The starting design is a 79-residue minibinder that lays its second and third helices against a MoaD/ThiS family protein from a Candidatus Bathyarchaeota archaeon.

Target sequence: MSEVELELVGRFRELFKRKNMRISVEPGATLLEIINELGEAIGVDLRSEFIGPDGKPMEESSLIIVNGRVVDLSRISKHPVNPGDRIVLAPSVAGGG

Starting design: MKAKDKIKALKKKNPDDEMFEIFYLLGKNFVDDNGDPDEFEKASSKLLAIFKKRGVKISDDLIELYKAFKELIIELNEQ

Co-folded model of the target and the binder:
Amino acid sequence: MSEVELELVGRFRELFKRKNMRISVEPGATLLEIINELGEAIGVDLRSEFIGPDGKPMEESSLIIVNGRVVDLSRISKHPVNPGDRIVLAPSVAGGG
Amino acid sequence: MKAKDKIKALKKKNPDDEMFEIFYLLGKNFVDDNGDPDEFEKASSKLLAIFKKRGVKISDDLIELYKAFKELIIELNEQ
Repeated sequence: MSEVELELVGRFRELFKRKNMRISVEPGATLLEIINELGEAIGVDLRSEFIGPDGKPMEESSLIIVNGRVVDLSRISKHPVNPGDRIVLAPSVAGGG
Repeated sequence: MKAKDKIKALKKKNPDDEMFEIFYLLGKNFVDDNGDPDEFEKASSKLLAIFKKRGVKISDDLIELYKAFKELIIELNEQ
């Protein structure tokens, strides 16, 4: 019914052991809720890749791109996710560093 | 060479470059959504600025990818 496509780059590809996946979303779901659910599904604290323990965005480490637009990490708790959205989870800096 | 073919060639040439892959996914999302060329320009410029701020060197191939996507998106919107 309501699905979004998740694309994974770098360390996120390794965490999920795949390059992409389709996920079901409920009406009104936020990006943060999706991230929390994904982390729970694989047993990791995925939220911590995007938001630090002090609540500040981890913009130097991670990027989220929705439908080609870079998302403000300080606003992911309010960013709605809609059916047909394409979400990219990616490192902000080239890996291997 | 047509923009679409150039994108394929550039992807083949850069199979494991994370920054290239991030930009490729951005461009592909605009193509798949029949996105507006002006919005692509804004989004791509912002992403490239983020890469530069983080000290990522913008390769010649990444610049060529940007140009090819821009050309393709313009072409798709000229119908």

The binder's Ile22, Leu25, Leu47 and Ile50 cover a largely hydrophobic surface formed by the target's Val9, Leu63, Ile65, Val70, Val88 and Ala90. Around it, the binder's Glu21, Asp33 and Glu39 form salt bridges with the target's Arg13, Arg86 and Arg69, respectively. All structures and effects described here come from computation, not from experiment. Mutations are always in the binder, and each design is built on and compared with the template, the best design up to that point.

The first design carries L26I, in helix 2, where Leu26 rests on the target's Gly68. Predicted affinity is essentially unchanged, and the template stays. Isoleucine keeps that contact and also reaches the target's Ile65, so the site appears to accept either aliphatic shape.

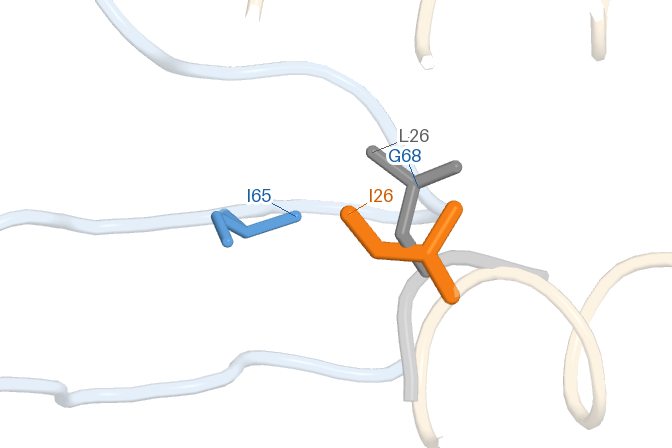
L26I beside the target's Ile65 and Gly68, with the old side chain in gray, the new one in orange and target residues in blue. These views use one predicted model apiece and draw its polar contacts as dashes; the text follows the consensus of the predictions, so the two can differ.

L25H alters the adjacent leucine, which lies against Glu7 and Val88 on the target's strands. The predicted effect is strongly negative, and no reliable binding mode emerges. A polar, rigid imidazole is probably a poor substitute for leucine against valine and the aliphatic stem of glutamate.

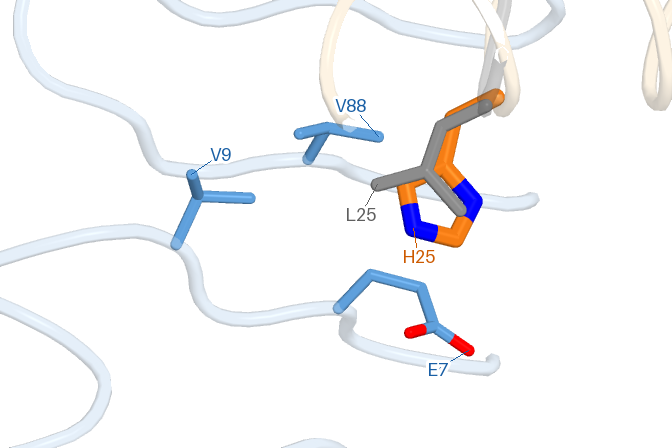
L25H with the target's Glu7, Val9 and Val88.

In helix 3, L47F replaces a leucine that spans the target's Ile65 and Val70. Predicted affinity decreases. Phenylalanine retains Ile65 but loses Val70, and new contacts elsewhere do not compensate. The flat ring seems to fit these branched side chains less well than leucine does.

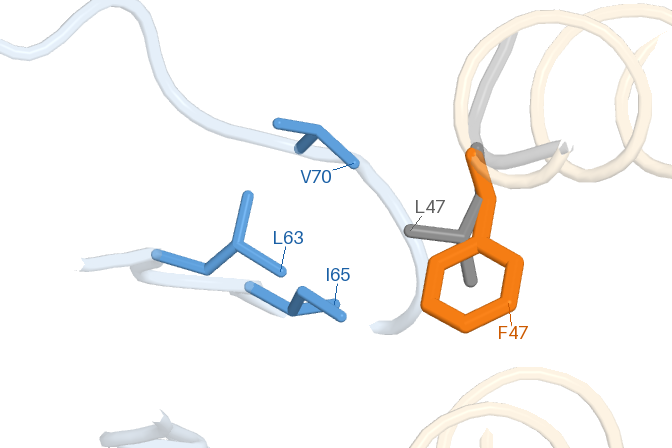
L47F with the target's Leu63, Ile65 and Val70.

The next design combines E18D and R54N. Glu18, in helix 2, touches the target's Val9 and Gly10, while Arg54, in helix 3, lies along its Glu60 and Val93. Together the mutations are predicted to stabilize the complex, and this design becomes the template. Asp18 contacts Val9 and Pro91, and Asn54 hydrogen-bonds with the target's Ser92, including its backbone. The binder's Asn29 also gains a bond to the backbone of the target's Asn67. Shorter side chains may let the helices settle against the target, though the credit cannot be divided between the mutations.

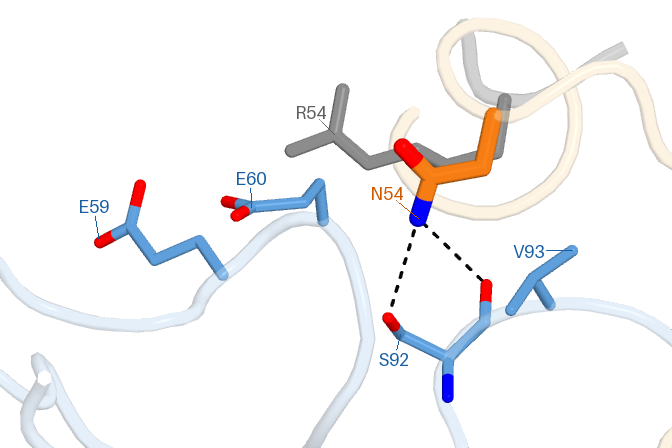
R54N with the target's Glu59, Glu60, Ser92 and Val93.

E21D shortens a helix 2 glutamate that both touches the target's Val9 and pairs with its Arg13. This is expected to hurt, and the template keeps glutamate. The salt bridge survives, but the Val9 contact disappears, as does the one between the binder's Met19 and the target's Pro91. The extra methylene of glutamate apparently supplies packing that charge alone cannot replace.

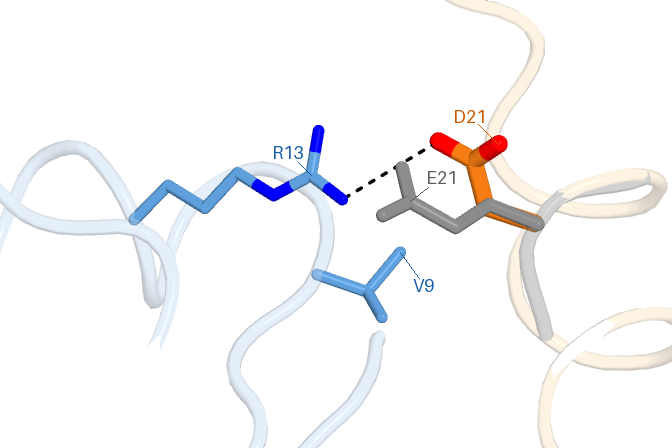
E21D with the target's Val9 and Arg13.

I22F changes the helix 2 residue nestled among the target's Val9, Leu63, Ala90 and Pro91. Predicted affinity falls sharply, and the binder can no longer be placed with confidence. The likely cause is crowding, since a phenyl ring needs more room than isoleucine.

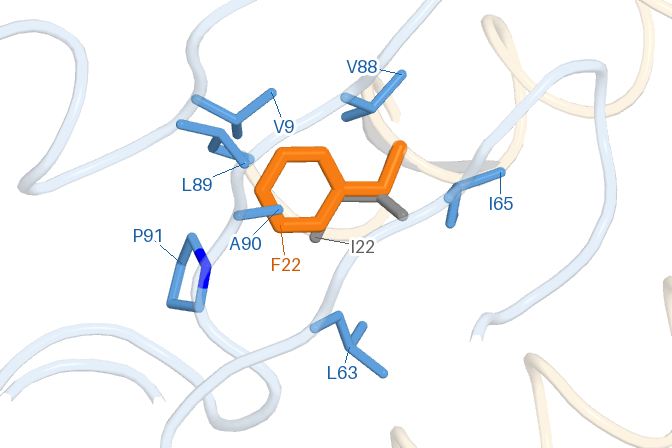
I22F laid onto the template's pose, amid the target's Val9, Leu63, Ile65, Val88, Ala90 and Pro91.

I22V puts a smaller residue in the same hollow, together with D32Y, at a helix 2 aspartate that only grazes the target's Arg86. The predicted effect is about neutral, so neither is adopted. Val22 touches only Val9, while Tyr32 lies against Arg86. A loss at one site may offset a gain at the other, or both may matter little.

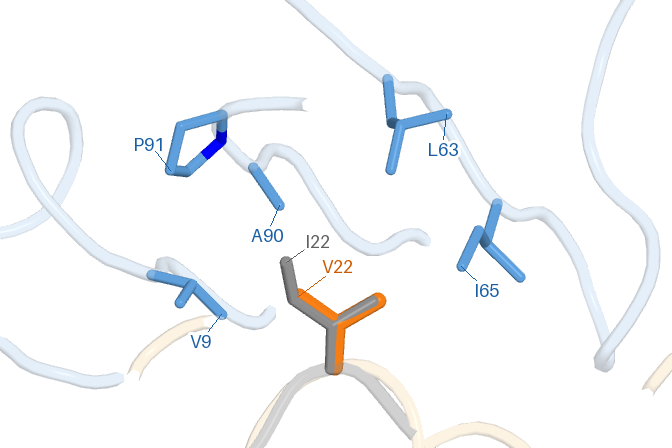
I22V with the target's Val9, Leu63, Ile65, Ala90 and Pro91.

Another design pairs N29G with V56K. Asn29, in helix 2, hydrogen-bonds to the target's Arg86 and Asn67 backbone, and Val56, in a loop, touches its Val93. The pair is predicted to destabilize the complex severely. Gly29 makes no lasting contact, Lys56 shifts to the target's Ala94, and the binder's Met19 and Asn54 also lose interactions. Glycine can weaken a helix and lysine is a poor partner for valine, so either mutation could be responsible.

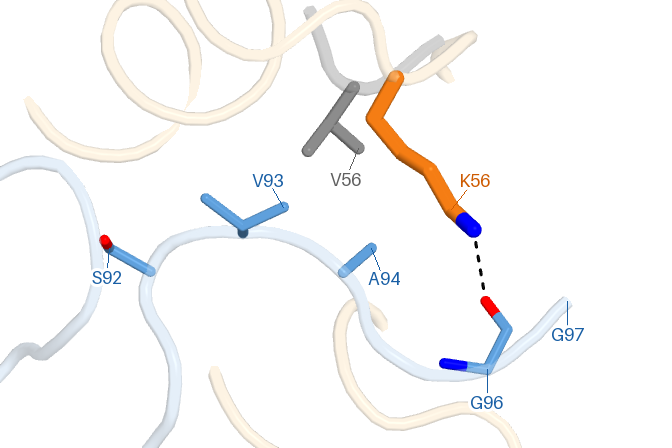
V56K with the target's Ser92, Val93, Ala94, Gly96 and Gly97.

D33E lengthens the helix 2 aspartate that forms a salt bridge with the target's Arg86. Predicted affinity increases, and Glu33 enters the template. Yet the salt bridge is gone, and the new residue merely brushes the target's Asn67. The contacts do not explain the gain, although glutamate's greater preference for helices might contribute.

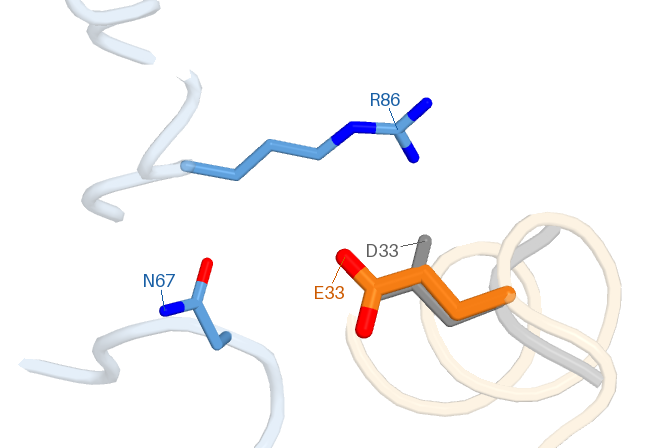
D33E with the target's Asn67 and Arg86.

D18N removes the charge from the aspartate lying against the target's Val9 and Pro91. Predicted affinity is about the same, and Asp18 is retained. Asparagine makes the same contacts, which suggests that charge matters little here.

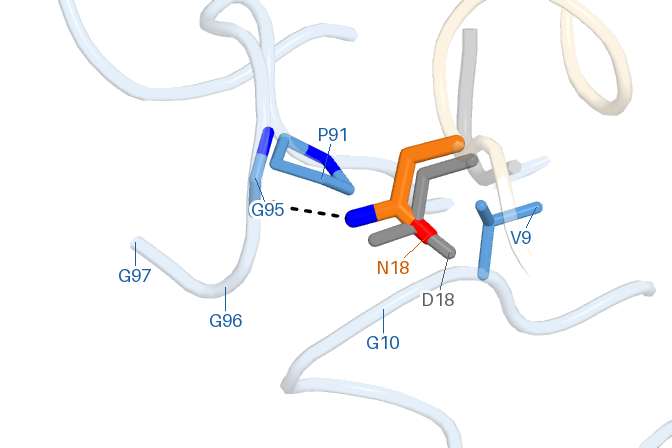
D18N with the target's Val9, Gly10 and Pro91.

D18Y changes that position again, now with E21I, at the glutamate that also touches the target's Val9. The combination is expected to hurt greatly, and it yields no dependable pose. Tyrosine may be too bulky, and isoleucine cannot pair with the target's Arg13, but the two effects cannot be separated.

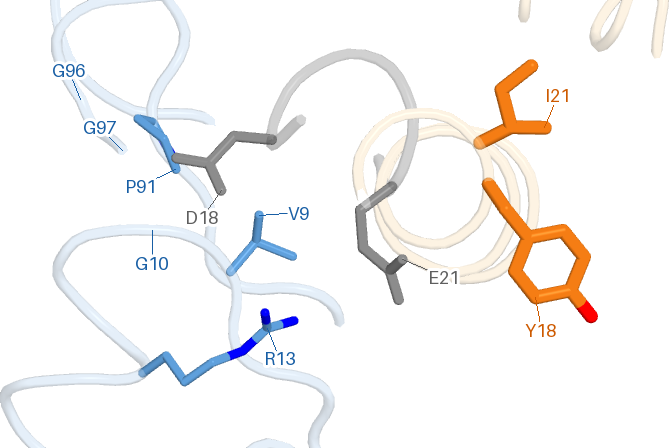
D18Y and E21I laid onto the template's pose, near the target's Val9, Gly10, Arg13 and Pro91.

A43S adds a hydroxyl to a helix 3 alanine that scarcely reaches the target's Gly68. The predicted effect is positive, and the serine is carried forward. It hydrogen-bonds to the Gly68 backbone, while neighboring contacts shift somewhat. Glycine leaves its backbone accessible, so a small polar side chain can probably add this bond without crowding.

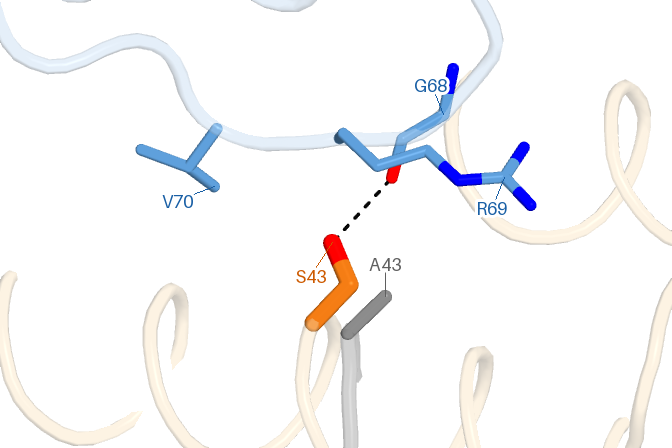
A43S with the target's Gly68, Arg69 and Val70.

F30W and S44A come together in the following design. Phe30, in helix 2, covers the target's Gly68 and Arg69, whereas Ser44, in helix 3, has no persistent target contact. Predicted affinity is higher, and both mutations join the template. Tryptophan preserves the packing and adds a hydrogen bond to the Gly68 backbone, which phenylalanine's ring cannot donate. Ala44 remains out of contact but may steady its helix, so the gain cannot be assigned to tryptophan alone.

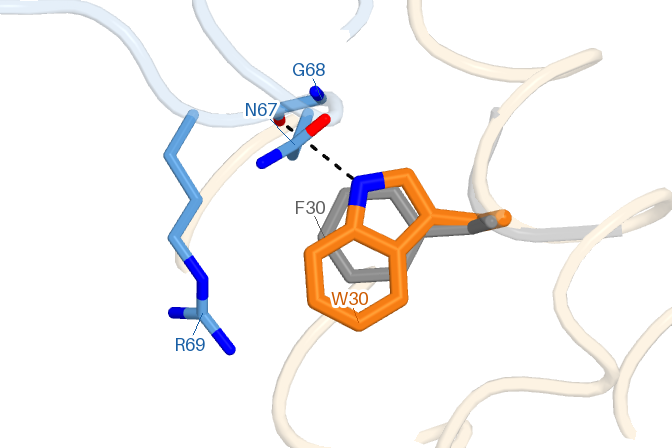
F30W with the target's Asn67, Gly68 and Arg69.

D18E and N54R restore two starting residues. In the template, Asp18 touches the target's Val9, while Asn54 hydrogen-bonds to its Ser92 and the backbones of Glu59 and Ser92, and also contacts Glu60 and Val93. The predicted effect is negative, so the template stands. Glu18 makes only glancing contacts, and Arg54 loses Val93 and the Ser92 backbone bond. The binder's Met19 and Leu47 also lose packing, again suggesting that the shorter pair seats the helices better.

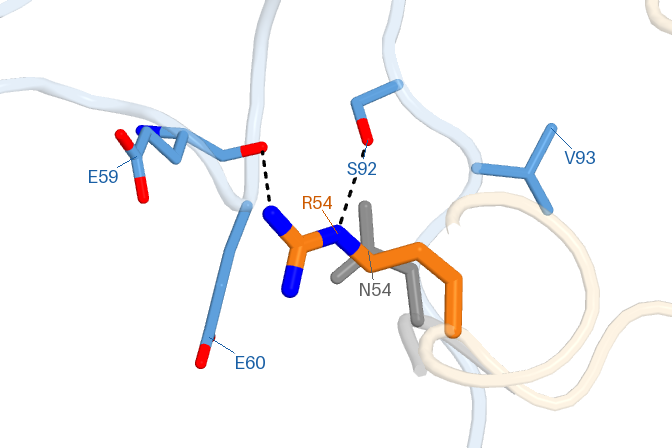
N54R with the target's Glu59, Glu60, Ser92 and Val93.

L25I is combined with I50T. Leu25 lies on the target's Glu7 and Val88, and Ile50, in helix 3, on its Leu63 and Val70. Predicted affinity is lower. Ile25 no longer reaches Val88, and the smaller, more polar Thr50 only skims the target's Leu63 and Ser92. Both helices give up hydrophobic contact, and either loss could account for the result.

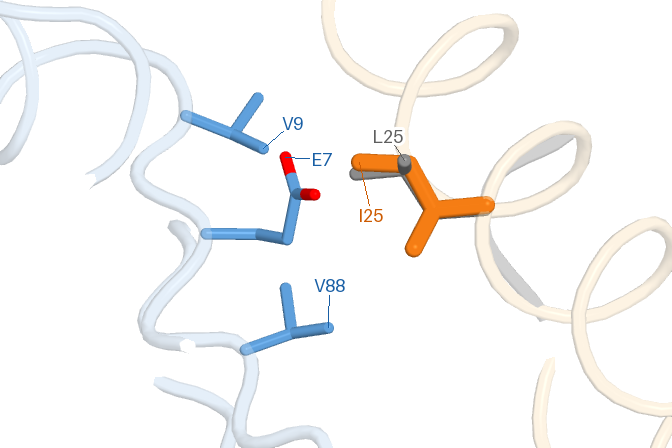
L25I with the target's Glu7, Val9 and Val88.

L25N replaces the same leucine, this time alongside N54H, at the asparagine bonded to the target's Glu59 and Ser92. This design is predicted to destabilize the complex markedly. Asn25 hardly meets the target's strands, and His54 keeps the Glu59 backbone bond but loses its bonds to Ser92. Both may contribute, and the result agrees with L25H in suggesting that position 25 suits polar residues poorly.

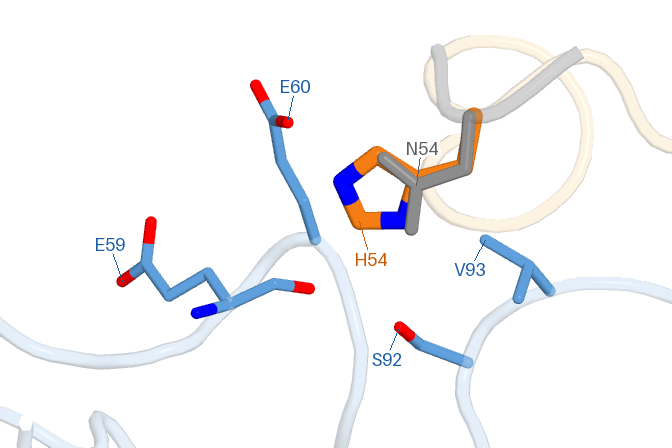
N54H with the target's Glu59, Glu60, Ser92 and Val93.

L26F is paired with D32N. Leu26 rests on the target's Gly68, and Asp32 in this template packs against its Arg86 and forms a salt bridge with it. The mutations are expected to hurt and are not kept. Phe26 still touches Gly68, but neutral Asn32 loses the salt bridge and most of its contact. The binder's Lys46 and Leu47 lose packing too, so the cause may be the missing charge, the bulkier ring or both.

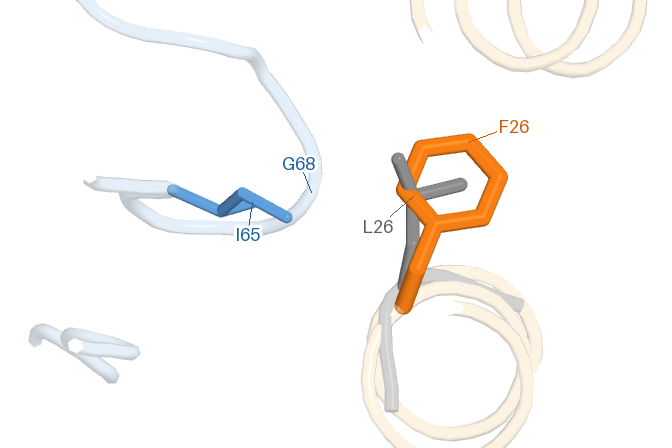
L26F with the target's Ile65 and Gly68.

I22K places a lysine where isoleucine meets the target's Val9, Leu63, Ala90 and Pro91. Predicted affinity decreases steeply, with no credible arrangement of the complex. Burying a charge among nonpolar residues, without a counterion, is probably too costly.

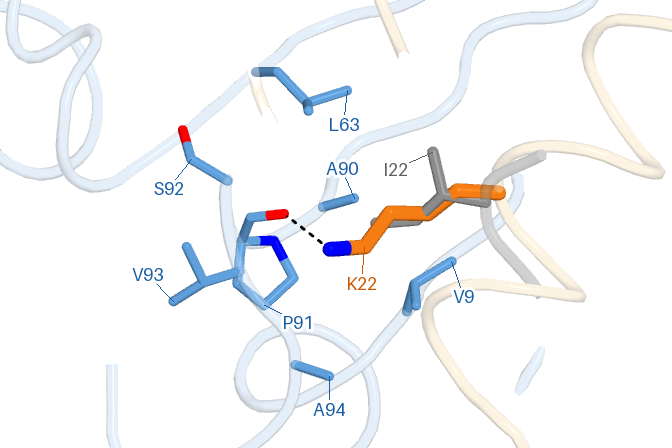
I22K with the target's Val9, Leu63, Ala90 and Pro91.

The best design overall is the template produced by F30W and S44A, which also carries E18D, D33E, A43S and R54N. Its predicted affinity is far higher than that of the starting design, and its interface is modelled with confidence.

Best design: MKAKDKIKALKKKNPDDDMFEIFYLLGKNWVDENGDPDEFEKSASKLLAIFKKNGVKISDDLIELYKAFKELIIELNEQ

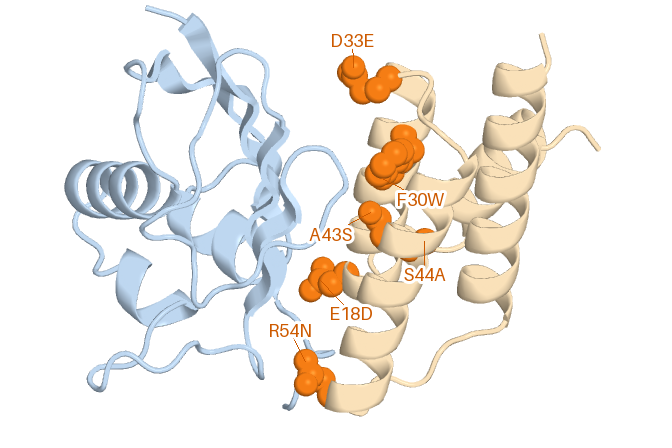
The whole final complex, with the target in pale blue, the binder in pale orange and side chains that differ from the start as orange spheres.

Against this target, the predictions favor an aliphatic center: the binder's Ile22 in the hollow by the target's Val9 and Ala90, Leu25 on its Val88, and Leu47 and Ile50 across its Leu63, Ile65 and Val70, with leucine or isoleucine at binder position 26. Around that center they favor hydrogen bonds to exposed target loops, from the binder's Asn29, Trp30 and Ser43 to the Gly68 backbone and from Asn54 to Glu59 and Ser92. At the rim, they favor a short aspartate or asparagine at binder position 18 and glutamate at 33, and the best design keeps Glu21, Asp32 and Glu39 facing the target's arginines. They disfavor phenylalanine at binder positions 22 and 47, a charge at 22, polar residues at 25, and shortening Glu21, even when its salt bridge survives.